# Editing a nanobody against a sunflower B3-domain protein

The target was a B3-domain family transcription factor from Helianthus annuus.

Target sequence: MTETSSSIREPSFCRHLNRADEFIMALPSDATTKLWGVYKAPTNVLIETDDGRKFIVYISEAKGMFFLFNGWSDVITHLGIIFGSFVIFTPLDSTRFKLTYFVNGLLI

Starting nanobody, numbered sequentially along the chain: QVQLQESGGGLVQPGGSLRLSCAASGSILSNAFMGWYRQAPGKQREQVATIDRRGITYYADSVKGRFTISRDNAKNTVYLQMNSLKPEDTAVYYCNAFSVLSDDYPSSSWGQGTQVTVSS

Predicted structure:
Amino acid sequence: MTETSSSIREPSFCRHLNRADEFIMALPSDATTKLWGVYKAPTNVLIETDDGRKFIVYISEAKGMFFLFNGWSDVITHLGIIFGSFVIFTPLDSTRFKLTYFVNGLLI
Amino acid sequence: QVQLQESGGGLVQPGGSLRLSCAASGSILSNAFMGWYRQAPGKQREQVATIDRRGITYYADSVKGRFTISRDNAKNTVYLQMNSLKPEDTAVYYCNAFSVLSDDYPSSSWGQGTQVTVSS
């Protein structure tokens, strides 16, 4: 795919990133239902940043909820995301998310 | 609430091996997402290896090919086999369990840590 994609119609979702989210983060049920339906999720997703960094993060399931688990802490560490700030996930398709985040109060 | 007890740390020469154990009590570990984490003095805690409820594993790049995480659900225990140890592996190693026991956000339980020292 080129650097420019077609218009994205799936809504972004925002998460307040606390220390409890450092190693595992729940995905909102309405977002996962829109993307994957009630019963299925991909094994993993690709998380991309505007500066071209890409991370493979595995989707884990418990009690019908879906989580970023395996690989998630690498995203936080490599990007230097500050706890207490917000992160925004924008679906690019059913298995790819653009991640935007704040550094020192500035959206990146 | 899950209580976790790490064991198996110690002093080892470079190139040596250790096997860490994390025994759980108070809850069934098979329903938990498990991981090993480490913290060296003056550094932030970092993820070393994780294993989800399906048994799918993930490793930090610095330990791939040398460390193996596994779980024994019958013994309610998770292990970290550490081979080809290097001085940079020196740290306190912590076990963590994330449990989803209700519709609430996953609860987190940490062990007290076990020291691994790889002397040059």

All structures and binding outcomes here were computed, and none was measured.

## Ile56Leu and Tyr58Ile

With Ile56Leu and Tyr58Ile in CDR2, predicted binding was essentially unchanged, and the starting nanobody remained the working design. Leu56 lost the backbone hydrogen bond to target Asn70. Ile58 still lay against target Tyr58 and Asn70 but, having no hydroxyl, gave up tyrosine's bond to target Asp74. Neither bond appeared essential.

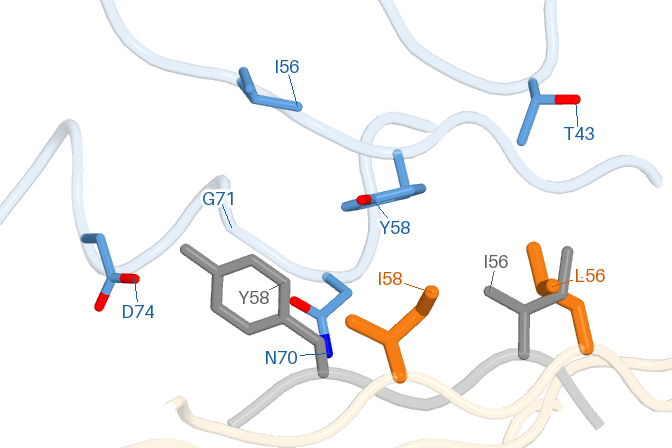
Ile56Leu and Tyr58Ile near target Tyr58, Asn70 and Asp74, with old side chains gray, new ones orange and target residues blue. These views use one predicted model apiece and draw its polar contacts as dashes; the text follows the consensus of the predictions, so the two can differ.

## Ile51Tyr and Tyr58Asp

Ile51Tyr and Tyr58Asp, both in CDR2, had a strongly negative predicted effect. The mutant could not be placed reliably on the target. Ile51 had only grazed the surface, whereas binder Tyr58 had bonded to target Asp74. Aspartate might repel that acid, but the bulkier Tyr51 could also have been responsible.

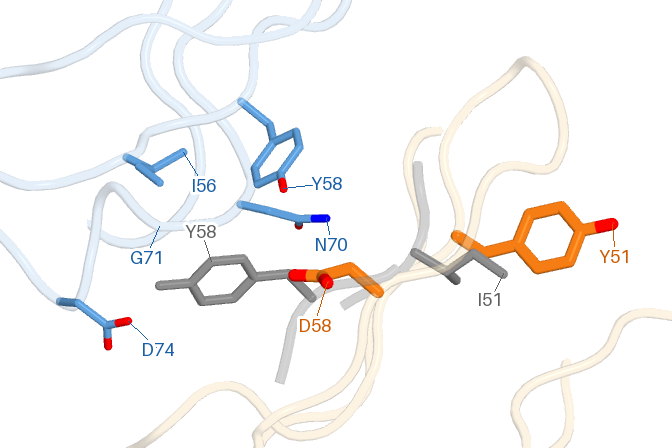
Ile51Tyr and Tyr58Asp with target Tyr58, Asn70 and Asp74.

## Asp52Met

Asp52Met in CDR2 reduced predicted binding. Methionine kept the contact with target Phe69 but lost aspartate's hydrogen bond to target Ser60, and neighbouring binder residues lost contacts too. A short polar side chain probably suited this spot better.

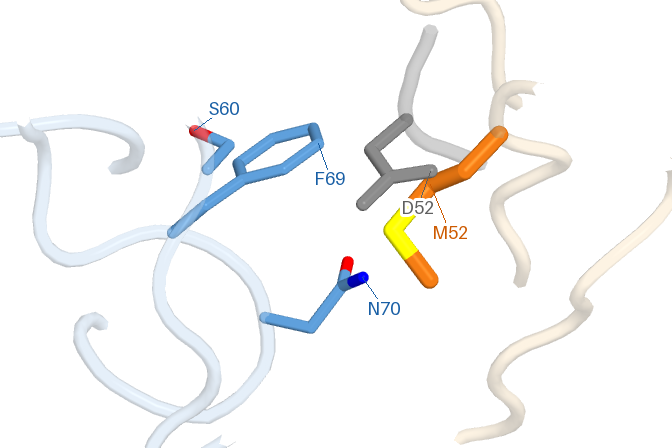
Asp52Met beside target Ser60 and Phe69.

## Ile56Gln

Ile56Gln left predicted binding about the same and was not retained. Gln56 made no lasting contact, so the backbone bond to target Asn70 disappeared, as did the bond from binder Arg54 to the backbone of target Ile59. This part of CDR2 seemed tolerant.

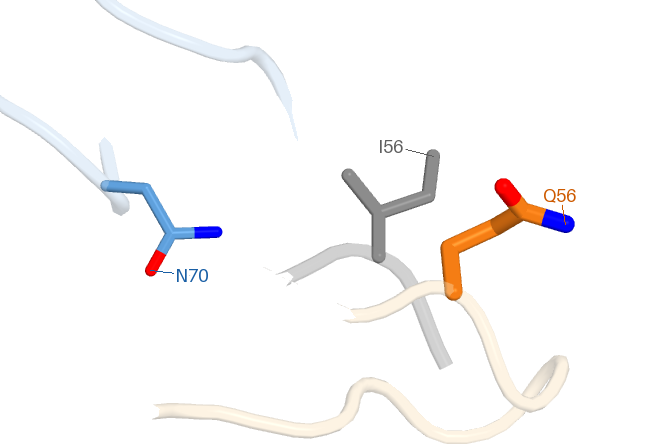
Ile56Gln near target Asn70.

## Thr57Pro and Val100Ile

After Thr57Pro in CDR2 and Val100Ile in CDR3, predicted binding was unchanged, and neither edit was kept. Proline, like threonine, only brushed target Asn70, while isoleucine covered target Ala62 and Phe67 as valine had. Binder Asp52 lost its bond to target Ser60, so that loss was not always costly.

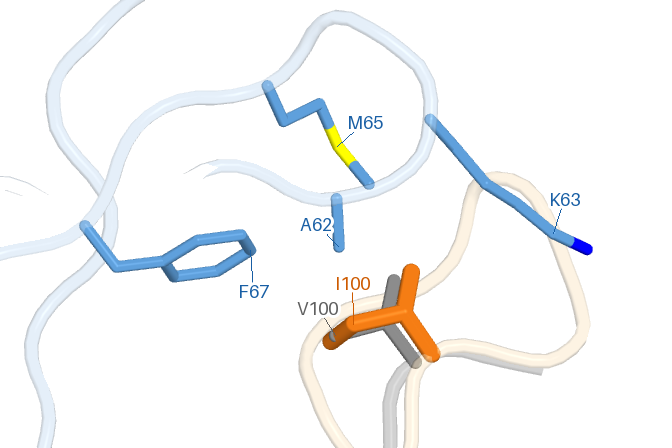
Val100Ile beside target Ala62 and Phe67.

## Val100Trp and Tyr105Asp

The predicted effect of the CDR3 edits Val100Trp and Tyr105Asp was negative. Tryptophan kept valine's partners and also reached target Ile24, but Asp105 lost tyrosine's contact with target Ala26. Binder Asp52 and Arg53 lost hydrogen bonds to target Ser60 and Glu61. The large indole may have displaced CDR2, although neither edit was tested alone.

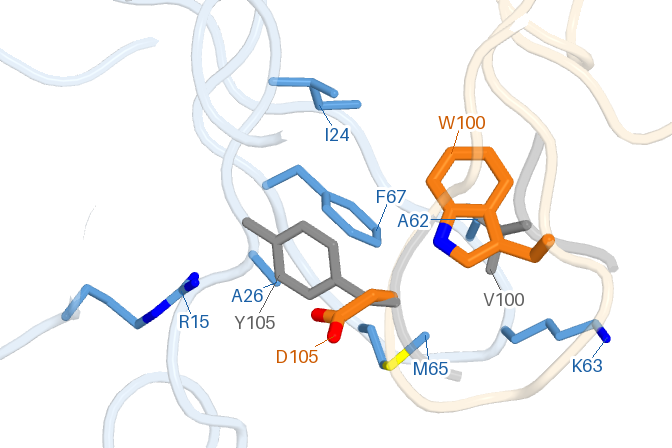
Val100Trp and Tyr105Asp with target Ile24, Ala26, Ala62 and Phe67.

## Asp52Asn and Pro106Thr

Combining Asp52Asn with Pro106Thr in CDR3 reduced predicted binding. The nanobody shifted on the target: Asn52 left target Ser60 and Phe69, and Thr106 lost proline's contact with target Phe67. Either the charge of aspartate or the rigidity of proline may have helped hold the earlier position.

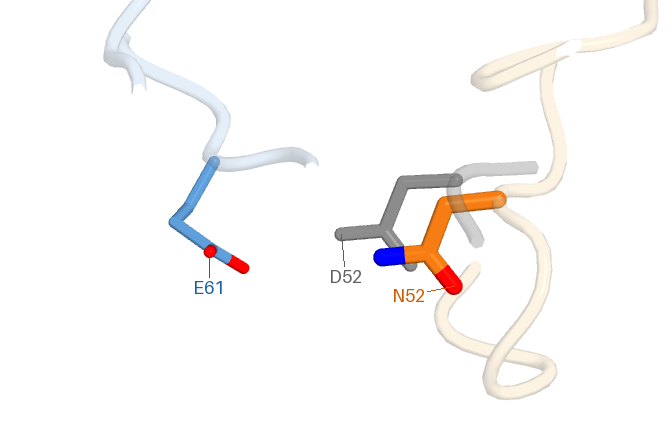
Asp52Asn near target Glu61, with the old binder laid onto the new pose.

## Phe33Tyr and Thr50Ala

Predicted binding was greatly reduced by Phe33Tyr in CDR1 with Thr50Ala in CDR2. No dependable pose emerged. Phe33 had nestled among target Ile24, Ser60, Glu61, Ala62, Phe67 and Phe69, where an added hydroxyl might fit poorly. Alanine, meanwhile, could not reproduce threonine's hydrogen bond to target Asn70. Either edit could explain the result.

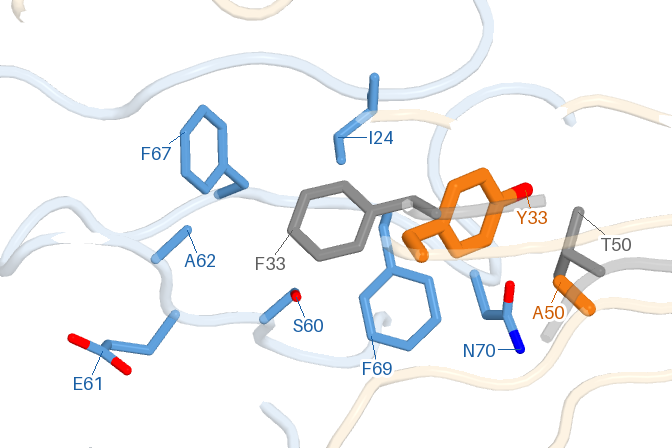
Phe33Tyr and Thr50Ala with target Ile24, Phe67, Phe69 and Asn70.

## Phe33Leu

On its own, Phe33Leu had a strongly negative predicted effect. Again the model found no convincing pose. Leucine is hydrophobic but lacks the broad, flat ring that had lain against target Phe67 and Phe69, which suggested that shape mattered here as well as nonpolar character.

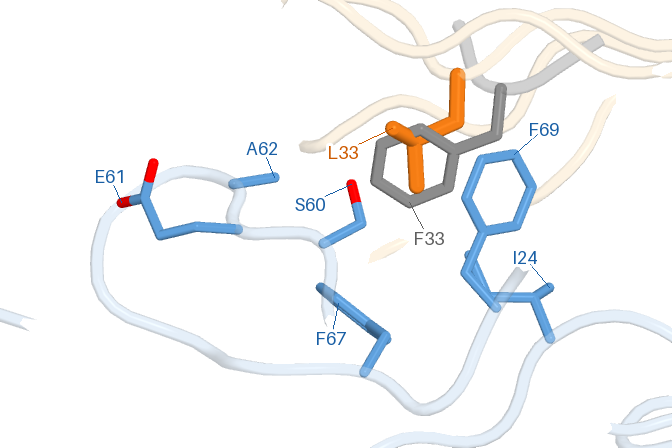
Phe33Leu among target Ile24, Ala62, Phe67 and Phe69.

## Ser99Thr

Ser99Thr in CDR3 improved predicted binding, and this mutant became the working design. Neither serine nor threonine touched the target consistently, so the contacts did not explain the gain. The branched side chain may have steadied the loop between binder Phe98 and Val100.

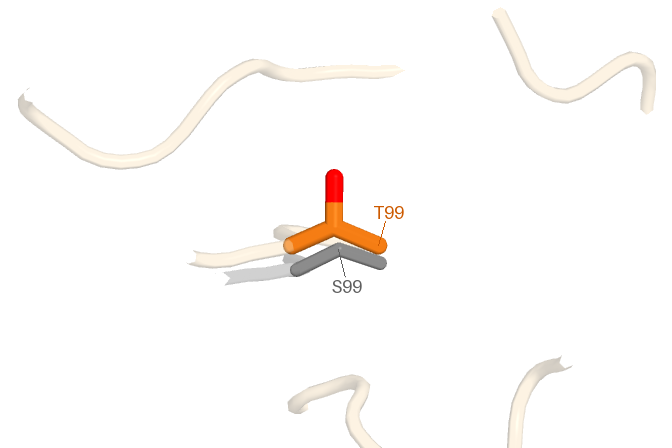
Ser99Thr, with no target residue close enough to be drawn.

## Asp52Glu and Tyr58Asn

For Asp52Glu with Tyr58Asn, the predicted effect was strongly negative. Glutamate preserved the charge and the contact with target Phe69 but, being longer, may have been misplaced for the lost bond to target Ser60. Asn58 no longer reached target Gly71 or Asp74. Isoleucine had been tolerated there with similar contacts, so that shortfall alone was an unlikely explanation.

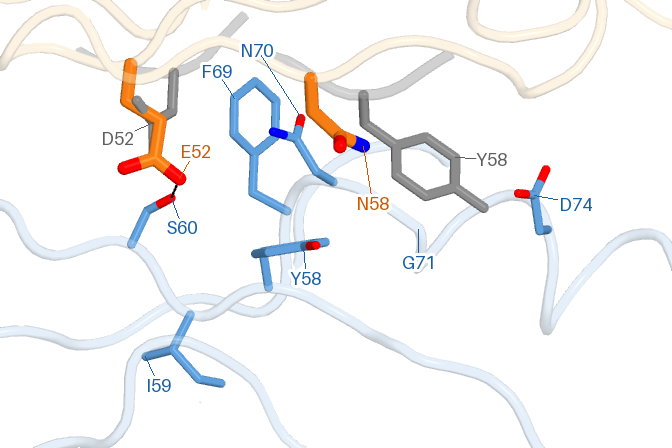
Asp52Glu and Tyr58Asn with target Ser60, Phe69, Asn70 and Asp74.

## Phe33Trp and Phe98Tyr

Phe33Trp together with Phe98Tyr in CDR3 reduced predicted binding. Trp33 kept phenylalanine's partners and added a hydrogen bond to target Ser60, but binder Asp52 lost its own bond to that serine. Tyr98 stayed on target Phe23 and Ile24 while leaving Phe69. The larger, more polar rings probably fitted less well as a pair.

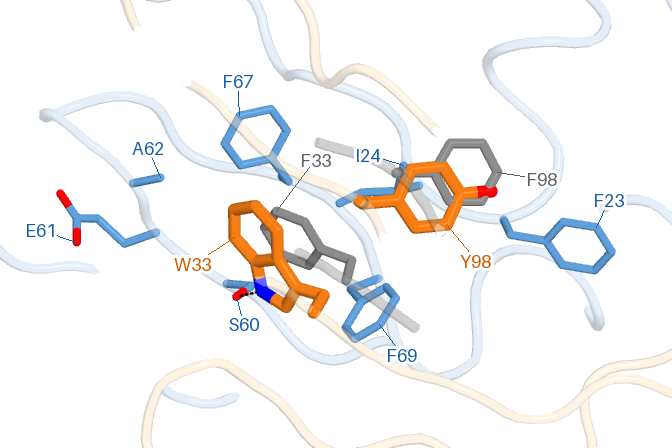
Phe33Trp and Phe98Tyr with target Phe23, Ile24, Ser60 and Phe69.

## Phe33Ile

Predicted binding was reduced with Phe33Ile. Isoleucine touched only target Phe69, leaving the rest of the ring's footprint, and binder Asp52 came away from target Ser60 and Phe69. Phe33 thus seemed both to fill the hydrophobic patch and to support CDR2.

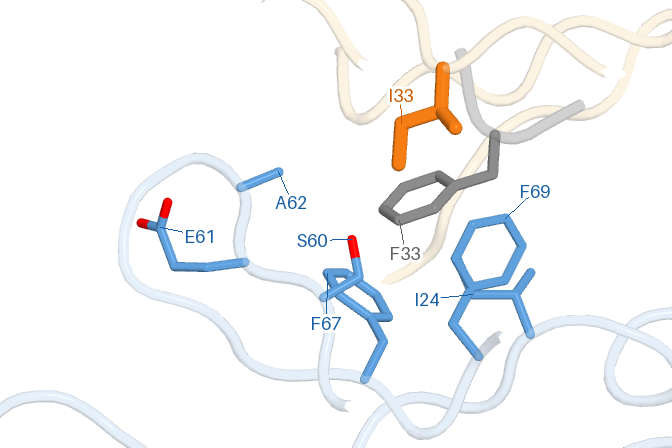
Phe33Ile among target Ile24, Ser60, Phe67 and Phe69.

## Phe98Glu

The single edit Phe98Glu sharply reduced predicted binding. Phenylalanine had bridged target Phe23, Ile24 and Phe69, whereas glutamate reached only Ile24. Losing aromatic packing and placing a charge against a nonpolar surface probably both contributed.

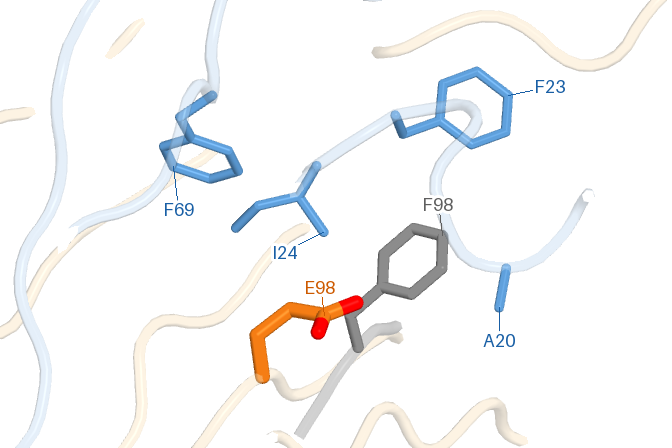
Phe98Glu near target Phe23, Ile24 and Phe69.

## Phe98Tyr and Tyr105Phe

Pairing Phe98Tyr with Tyr105Phe had a negative predicted effect. In a shifted pose, Tyr98 bonded to the backbone of target Ile24 and met Phe67, but left Phe23 and Phe69. Position 105 had no stable contact before or after, so the new hydroxyl at 98 was the likelier, though unproven, cause.

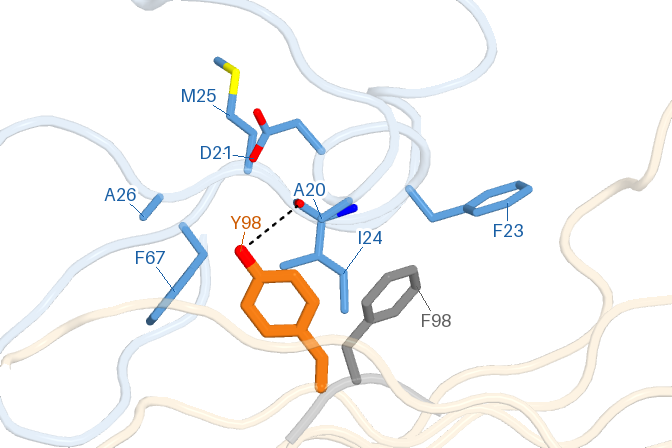
Phe98Tyr with target Phe23, Ile24 and Phe67.

## Phe33Leu and Tyr105Arg

The mutant carrying Phe33Leu and Tyr105Arg showed reduced predicted binding. Leucine touched target Ile24, Ser60 and Phe69 but missed Ala62 and Phe67, and Arg105 stayed clear of the target. The penalty was milder than for Phe33Leu alone, but both Arg105 and the inherited Thr99 distinguished this mutant.

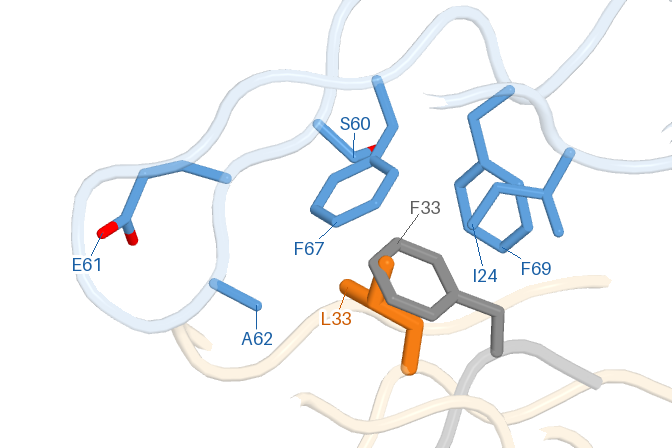
Phe33Leu beside target Ile24, Ser60, Ala62, Phe67 and Phe69.

## Arg53Ser and Val100Phe

Arg53Ser in CDR2 and Val100Phe had a positive predicted effect, and both joined Thr99 in the working design. Ser53 merely skimmed target Glu61, giving up arginine's salt bridge and its bond to that residue's backbone. Phe100 met target Ala62 and Phe67 as valine had, perhaps covering them more fully. Size alone was no explanation, since the Trp100 mutant had fared poorly, and neither edit could be credited separately.

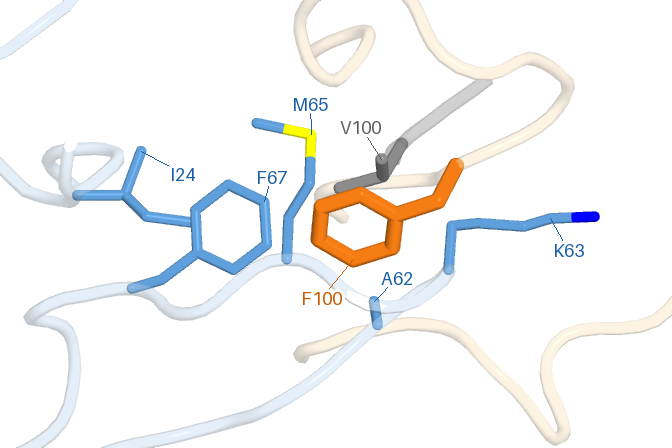
Val100Phe beside target Ala62 and Phe67.

## Phe33Pro

With Phe33Pro, predicted binding was severely reduced. Proline retained only the contact with target Phe69, and binder Asp52 lost its hold on target Ser60. The small ring probably left the patch unfilled and may also have distorted CDR1.

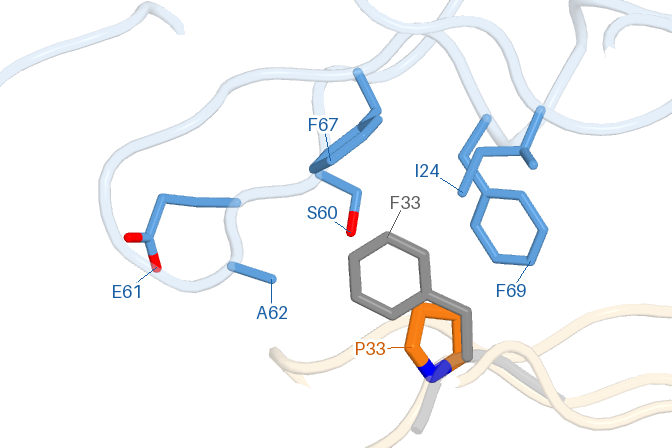
Phe33Pro among target Ile24, Ser60, Phe67 and Phe69.

## Phe33Pro and Phe98Leu

The predicted effect of Phe33Pro with Phe98Leu was negative. The pose moved, placing Pro33 on target Ile24 and Phe69, while Leu98 traded target Phe23 and Phe69 for Phe67. The bonds to target Ser60 and Ser73 disappeared. Repacking may explain why the penalty was smaller than for proline alone.

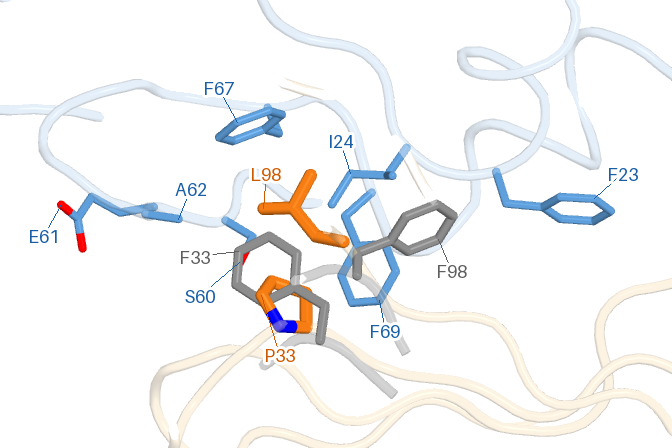
Phe33Pro and Phe98Leu with target Phe23, Ile24, Phe67 and Phe69.

## The final design

The best design carried Arg53Ser, Ser99Thr and Val100Phe. Its predicted binding was greatly improved over the start, and its interface was modelled with confidence.

Final sequence: QVQLQESGGGLVQPGGSLRLSCAASGSILSNAFMGWYRQAPGKQREQVATIDSRGITYYADSVKGRFTISRDNAKNTVYLQMNSLKPEDTAVYYCNAFTFLSDDYPSSSWGQGTQVTVSS

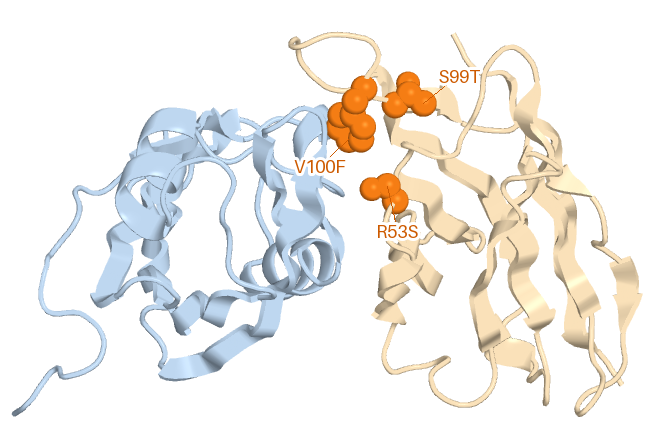
The whole final complex, with the target pale blue, the binder pale orange and side chains that differ from the start as orange spheres.

## What this target wants from a binder

The predictions favored aromatic coverage of the hydrophobic surface formed by target Phe23 and Ile24 in a loop and Ala62, Phe67 and Phe69 on strands. Binder Phe33 and Phe98 carried this core, and every mutant replacing either had reduced predicted binding. Binder Tyr37, Pro106 and Trp110 packed around them. Position 100 accepted valine, isoleucine or phenylalanine, with phenylalanine in the best design, and threonine was preferred to serine at 99 despite making no steady contact.

Around the core, the predictions favored keeping Asp52 beside target Ser60 and a sizeable, largely nonpolar residue at binder position 58. Binder Thr50 and Gln47 bonded to target Asn70 and Ser73, though neither was tested alone. Binder positions 56 and 57 appeared tolerant, and the salt bridge to target Glu61 was dispensable.

The clearest things to avoid were aliphatic residues or proline at binder position 33, a charge at 98 and methionine at 52. Extra hydroxyls or tryptophans in the core, and aspartate or asparagine at 58, were also disfavored, although only in paired edits. New hydrogen bonds from the core rings did not make up for disturbed packing in these models.